Design review of a minibinder against an archaeal GINS family protein

The target is a DNA replication complex GINS family protein from Candidatus Lokiarchaeota archaeon, possibly a single domain of it. The binder has 65 residues in three helices, with a loop joining the second to the third.

Target sequence: MRYSGIYQIWEEQLENKDFIELKKDFYKDVGKIIKDFNIEIEKLDRNSIHRQLVQKEIDNIKNMVKSLYIYRFERIIEVIKQGIDIDVTKLTENELELYNNTKKNISKYLNNINLILEGQSIQLIEKKISSKYIIVRFLKALPEIASHEKTYGPFKKEDIVTLPKEIAKTLLDRGAVVLIPYIKNSSEA

Starting binder: MSRKERKFKKIEKLQKEIYKLADEYDATGDPEIFEEIEKLIEKYEKVPGNPFFYPFFREFLEELR

Here is the predicted structure of the unmutated complex.
Amino acid sequence: MRYSGIYQIWEEQLENKDFIELKKDFYKDVGKIIKDFNIEIEKLDRNSIHRQLVQKEIDNIKNMVKSLYIYRFERIIEVIKQGIDIDVTKLTENELELYNNTKKNISKYLNNINLILEGQSIQLIEKKISSKYIIVRFLKALPEIASHEKTYGPFKKEDIVTLPKEIAKTLLDRGAVVLIPYIKNSSEA
Amino acid sequence: MSRKERKFKKIEKLQKEIYKLADEYDATGDPEIFEEIEKLIEKYEKVPGNPFFYPFFREFLEELR
Repeated sequence: MRYSGIYQIWEEQLENKDFIELKKDFYKDVGKIIKDFNIEIEKLDRNSIHRQLVQKEIDNIKNMVKSLYIYRFERIIEVIKQGIDIDVTKLTENELELYNNTKKNISKYLNNINLILEGQSIQLIEKKISSKYIIVRFLKALPEIASHEKTYGPFKKEDIVTLPKEIAKTLLDRGAVVLIPYIKNSSEA
Repeated sequence: MSRKERKFKKIEKLQKEIYKLADEYDATGDPEIFEEIEKLIEKYEKVPGNPFFYPFFREFLEELR
């Protein structure tokens, strides 16, 4: 990949607010290209015009790739701030790591105030309850439900109830309840 | 062929020709080859939308003169 190929990628990305697809190892591959150029330079006479042309091409490639890297970084931060879902398969390995870790940390921070304002007892209950039990909120009234060895209910609309995971999953699948999340991700589409 | 494809092929062709002439100049010292390199560099620098236009060889060429 030479200057022309990198320039094509850079121009395409700038013309598109959505991420263009880059290979997972794109930036690492640029590093290998620069290493190969440095090897080529060492074979050339220090006074040759060819050597100095190769050095200028390397410098131009570095500037282009740094500009691309920073542009995509800023777009990643912006989509996280705005809560916009993106096609993560278009990101390089390092960009995907940045996206996932930053999104997780920002979501945790923003969700904590919602949990505080709703009462921390829900979060503490969820932490102490094993994965066998799930906290749900009923969207409508339901009569008694017989299951296995136990009867559950009856339930009223807006009841907040801790149920065994299997019962909760059945009610979730039917659309009768919603989860009370441990950490709420408040991404509005 | 699209305008963008022609633009990128032009850049590739110019760079390839510039490197070829650079090798010929390094071997011969022929001033006519040096002048041809200068002409090609001017064409390269004038390709529209080249966002990292740096005087690619201006400072270097001044040192050679």

The site is mostly helical. One stretch of the target presents Tyr3, Tyr7 and Trp10 beside the acidic Glu11 and Glu15. Another presents Ile49, His50 and Leu53, followed by Lys56 and Glu57. All structures and changes in binding here are computed, not measured. Each mutant is built on and compared with the template, the best binder so far.

The first mutant is Phe8Tyr+Phe60Ser. Binder Phe8, in the first helix, rests against target Tyr7 and Gln8, while binder Phe60, in the third, meets target Ile49 and Gln52. With both mutations in place, predicted binding rises sharply, and this becomes the template. The tyrosine keeps the ring contacts and adds a hydrogen bond to target Glu11, while the serine only grazes target Gln52. The added bond is a plausible cause, though neither mutation is tested alone.

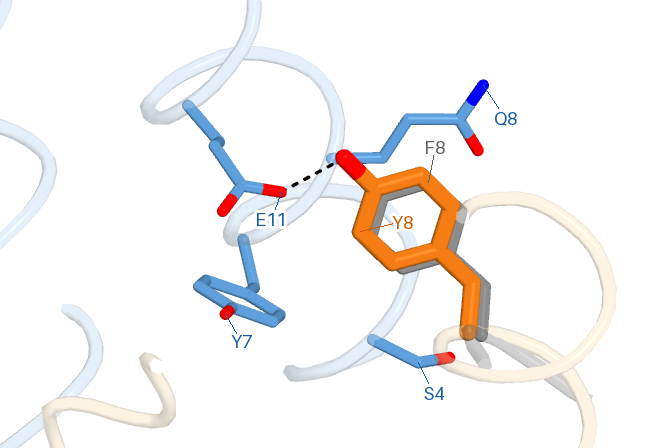
Phe8Tyr beside target Tyr7, Gln8 and Glu11, with the old side chain gray, the new one orange and target residues blue. Dashes in these pictures mark polar contacts in a single prediction; the description keeps to bonds found in a majority of the models.

Ile11Val+Leu64Ile changes a first-helix isoleucine lying against target Tyr3, Ser4 and Tyr7, and a third-helix leucine against target Asn47 and Ile49. Modelled binding is roughly preserved, and the template stays. The valine keeps the same partners, and the new isoleucine meets target Gln52 instead. Both positions appear to tolerate a conservative aliphatic swap.

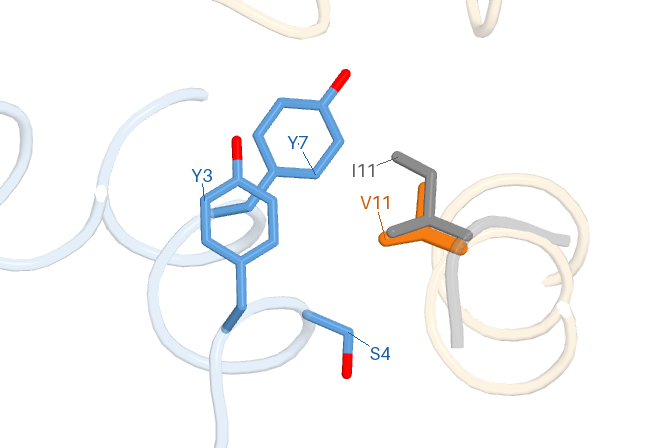
Ile11Val with target Tyr3, Ser4 and Tyr7.

Lys7Ala+Glu12Arg alters the first helix. Binder Lys7 lies along target Tyr7, hydrogen bonds to it and forms a salt bridge with target Glu11, whereas binder Glu12 just brushes target Ser4. This mutant is expected to bind far less avidly than the template and is dropped. No reliable pose emerges, so new contacts cannot be read. Losing the lysine's interactions is a reasonable suspect, but the arginine may contribute.

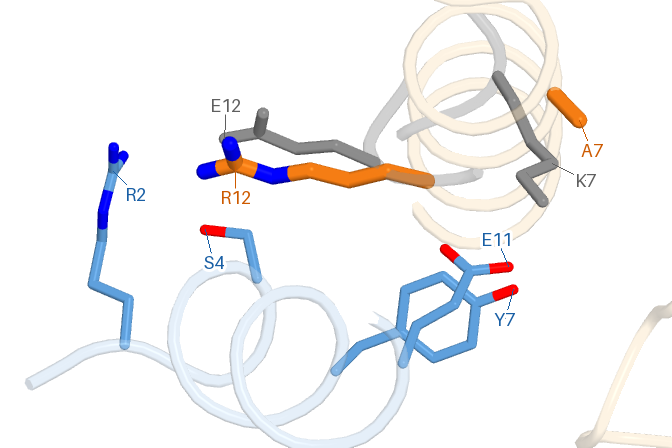
Lys7Ala+Glu12Arg with target Arg2, Ser4, Tyr7 and Glu11.

Tyr44Phe+Phe57Trp replaces a second-helix ring touching target Tyr3 and a third-helix ring touching target Lys56. The computed verdict is improved binding, and both mutations enter the template. Binder Phe44 still meets target Tyr3, so the hydroxyl seems dispensable, and binder Trp57 settles against target Leu53. Covering that leucine with a larger ring may help, although the credit belongs to the pair.

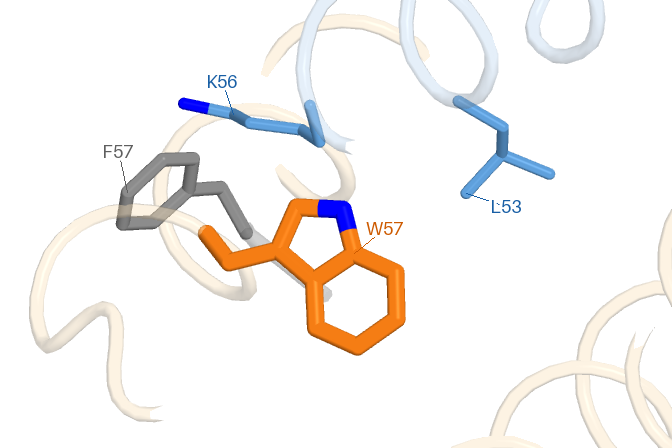
Phe57Trp with target Leu53 and Lys56.

In Ile37Leu+Phe56Trp+Leu64Asn, binder Ile37 in the second helix and Phe56 in the third start without stable target contacts, while binder Leu64 touches target Asn47, Ile49 and Gln52. The mutant shows improved predicted binding and becomes the template. The new leucine skims target Ile49, the tryptophan lies against target Lys56, and the asparagine has no lasting partner. An indole suits a lysine's long, positively tipped chain, but the contacts do not reveal which mutation matters.

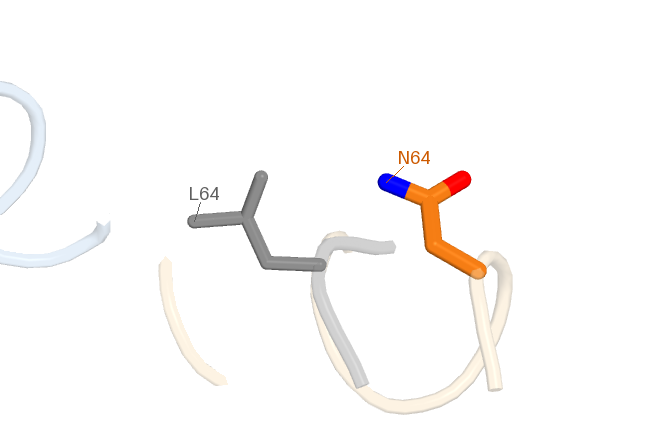
Leu64Asn, with the old binder laid onto the new pose and no target residue near enough to draw.

Asp23Ser+Trp56Tyr changes a first-helix aspartate that touches and hydrogen bonds to target His50, along with the tryptophan on target Lys56. The prediction flags little change in affinity, and the template stays. The serine only grazes target His50, and the tyrosine target Gln52. Neither original contact seems essential, though a new one between binder Ile41 and target Leu53 may compensate.

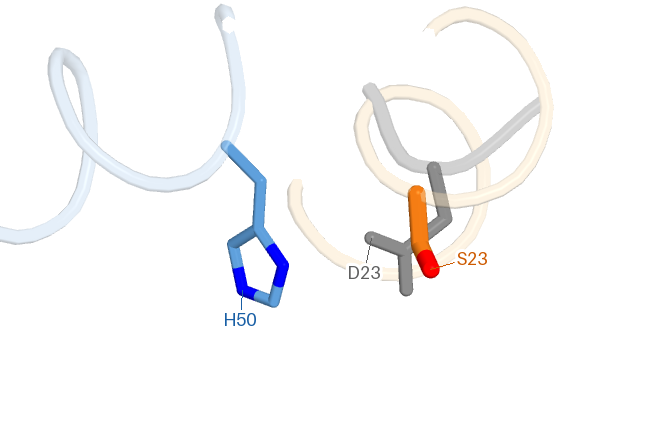
Asp23Ser with target His50.

Arg3Lys+Trp56Leu replaces a first-helix arginine with no regular target partner and, again, the tryptophan on target Lys56. Predicted binding stays about level, so neither mutation is kept. The new lysine is equally unengaged, and the leucine scarcely reaches target Lys56. Binder position 56 apparently does not require an aromatic ring.

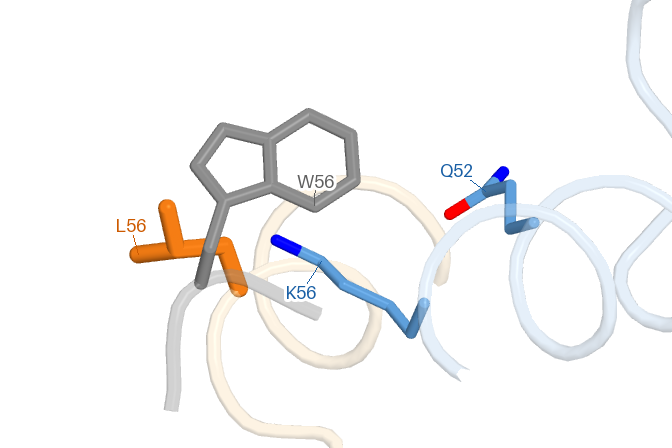
Trp56Leu with target Gln52 and Lys56.

In Tyr19Arg+Leu61Tyr, the original first-helix tyrosine nestles among target His50, Leu53, Val54 and Glu57, hydrogen bonding to the Leu53 backbone and to Glu57. Binder Leu61, in the third helix, brushes target Gln52. Modelled binding is severely impaired, and the template stands. The arginine forms salt bridges with target Glu40 and Glu57 but loses the ring's packing and sits near the like charge of target Arg2. Binder Tyr61 finds no stable partner. The charge pairs probably cannot replace a well-seated ring.

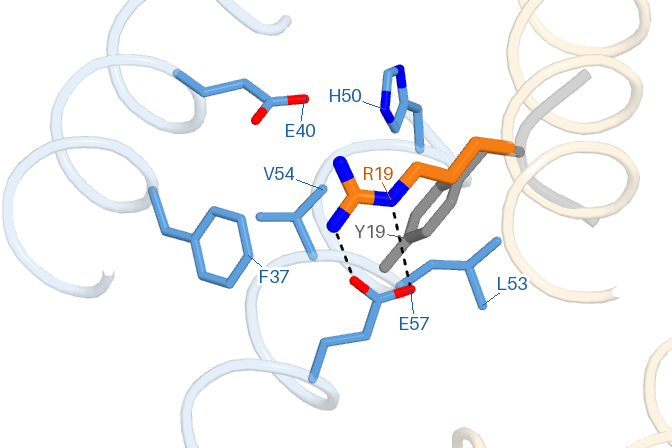
Tyr19Arg with target Glu40, His50, Leu53, Val54 and Glu57.

Gln15Arg+Trp56Leu+Glu63Lys changes a first-helix glutamine resting on target Tyr3, the tryptophan on target Lys56 and an unengaged third-helix glutamate. This mutant is expected to bind less avidly than the template and is set aside. The arginine pairs with target Glu57 but approaches target Arg2, and the other two new residues make no persistent contact. The arginine may suit this spot poorly despite its salt bridge.

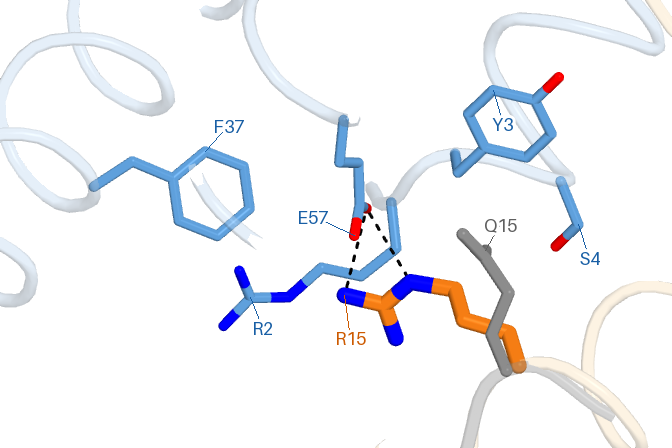
Gln15Arg with target Arg2, Tyr3 and Glu57.

Gln15Arg+Phe52Pro+Trp57Tyr changes the same glutamine and two rings. In the template, loop residue Phe52 contacts target Tyr3, Lys56, Glu57 and Asn60, and binder Trp57 now rests on target Ile49. The computed verdict is greatly reduced binding, and nothing carries forward. The arginine touches target Tyr3 and pairs with target Glu57, but neither the proline nor the tyrosine holds a contact. Binder Asn50 also loses its hydrogen bond to target Tyr3. Lost aromatic packing and a disturbed loop probably add to any cost of the arginine.

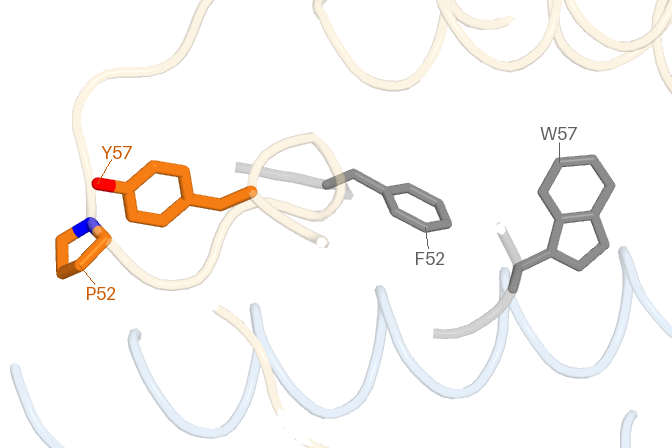
Phe52Pro+Trp57Tyr, with the old binder laid onto the new pose and no target residue near enough to draw.

Gln15Arg+Trp56Leu changes only the glutamine on target Tyr3 and the tryptophan on target Lys56. The mutant shows reduced predicted binding and is not kept. The arginine again pairs with target Glu57, while binder Phe52 loses touch with that glutamate and the leucine is unengaged. Since Trp56Leu is tolerated alongside Arg3Lys, Gln15Arg is the likelier cause, perhaps because it unsettles neighbouring contacts.

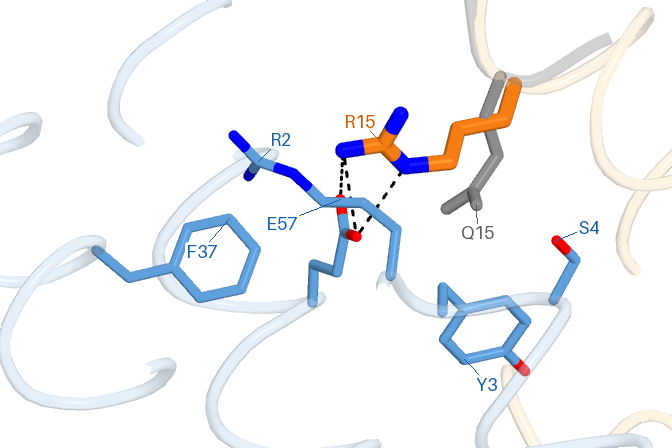
Gln15Arg with target Arg2, Tyr3, Ser4 and Glu57.

Gly49Trp+Ser60Glu replaces a loop glycine whose backbone hydrogen bonds to target Tyr7, and the serine grazing target Gln52. The prediction flags a large affinity loss, and the template stays. The pose shifts, the tryptophan only skims target Tyr7, Trp10, Asn60 and Met64, and the glutamate has no stable partner. Binder positions 7 and 49 both lose their hydrogen bonds to target Tyr7. The loop may need glycine's small size or backbone freedom.

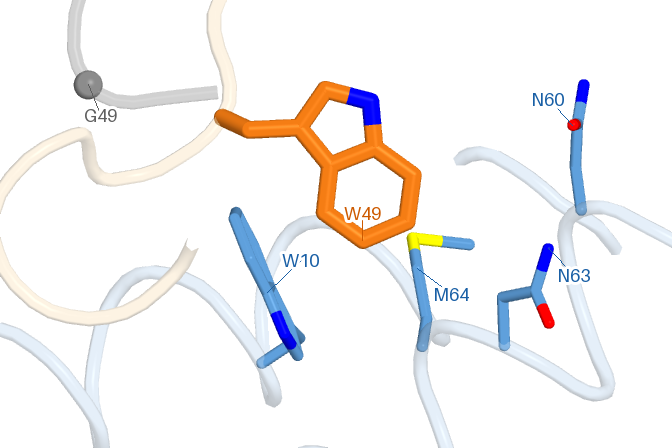
Gly49Trp with target Trp10, Asn60, Asn63 and Met64, the old binder laid onto the new pose.

Lys7Arg+Tyr19Phe alters the lysine engaging target Tyr7 and Glu11 and the tyrosine hydrogen bonded to target Leu53 and Glu57. With these in place, predicted binding falls steeply, and both are discarded. The arginine keeps the salt bridge but lets go of target Tyr7. The phenylalanine still meets target His50, Leu53 and Val54 but makes neither hydrogen bond. Preserving charge and ring shape appears insufficient, though the two effects cannot be separated.

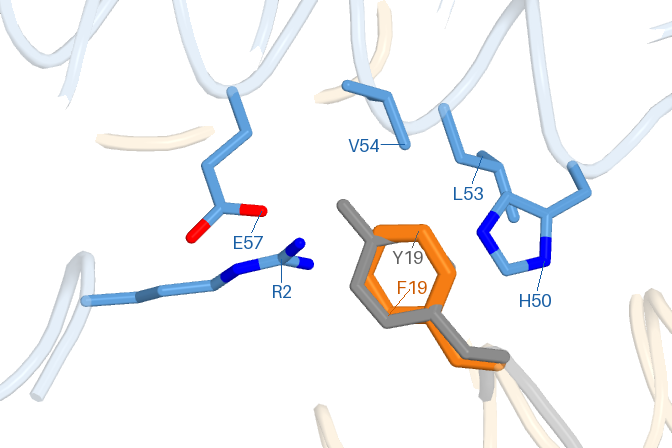
Tyr19Phe with target His50, Leu53, Val54 and Glu57.

Tyr19Lys+Asp26Asn changes that tyrosine and a first-helix aspartate that touches target Ser48 and Ile49 and hydrogen bonds to the backbone of target Ile49 and His50. Modelled binding is heavily impaired, and the template stands. The lysine pairs with target Glu57 but packs only against target His50. The asparagine retains just target Ser48. A carboxylate suits the free backbone amides at the start of a helix, so its removal may compound the loss of the ring.

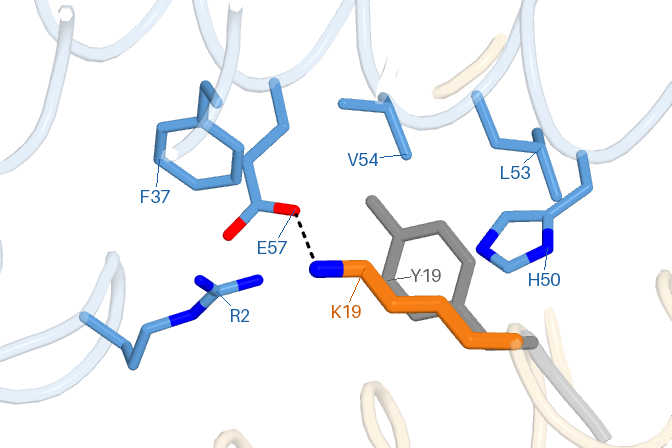
Tyr19Lys with target His50, Leu53, Val54 and Glu57.

Pro51Tyr+Tyr54Phe alters the loop, where the proline fits against target Tyr7, Trp10 and Met64 and the tyrosine against target Leu53 and Lys56. This mutant is expected to bind less avidly than the template and is dropped. Neither new ring holds a target contact, and binder Gly49 loses its backbone bond to target Tyr7. The proline may help set the loop's shape as well as supply packing.

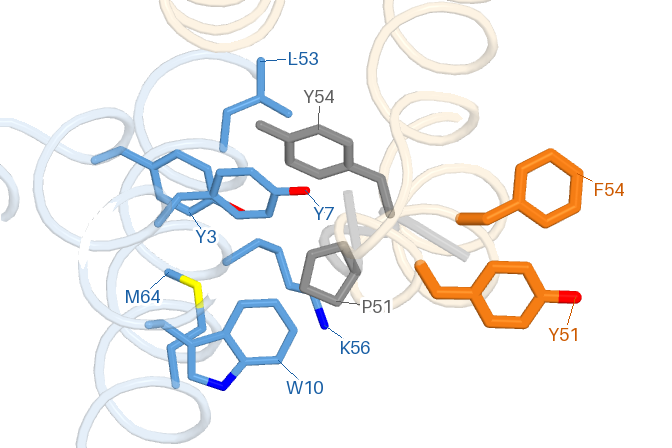
Pro51Tyr+Tyr54Phe with target Tyr7, Trp10, Leu53, Lys56 and Met64.

The best design overall is Phe8Tyr+Ile37Leu+Tyr44Phe+Phe56Trp+Phe57Trp+Phe60Ser+Leu64Asn, which is predicted to bind far better than the starting binder and has a confidently modelled interface.

Final binder: MSRKERKYKKIEKLQKEIYKLADEYDATGDPEIFEELEKLIEKFEKVPGNPFFYPWWRESLEENR

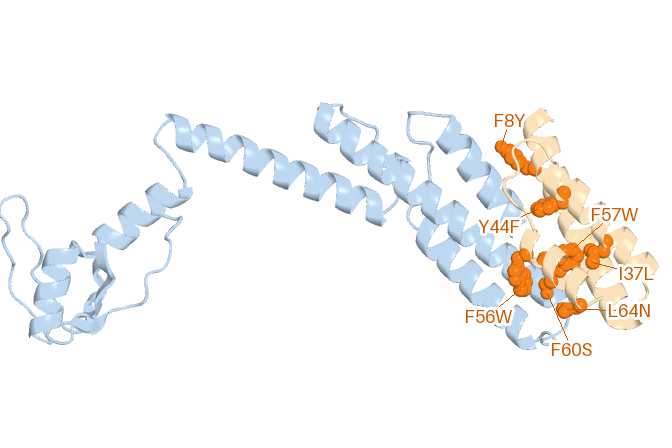
The final complex, with the target pale blue, the binder pale orange and side chains that differ from the start as orange spheres.

The predictions favor a binder whose first helix combines packing with hydrogen bonds, though each preference is inferred from mutations made together. Binder Lys7 and Tyr8 engage target Tyr7 and Glu11, binder Tyr19 sets its ring and hydroxyl among target His50, Leu53 and Glu57, and binder Asp26 holds the target backbone at Ile49 and His50. In the binder's loop, the favored residues are a small Gly49, a hydrogen-bonding Asn50, a rigid Pro51 and the rings of Phe52 and Tyr54, flanked by aromatic Phe44 and Trp57. Binder positions 11, 23, 56 and 64 look more forgiving. The predictions argue against positive residues at binder positions 15 and 19, even when they pair with target Glu57, and against bulk at binder position 49, reshaping the loop, or conservative-looking swaps that give up the hydrogen bonds of binder Lys7, Tyr19 and Asp26.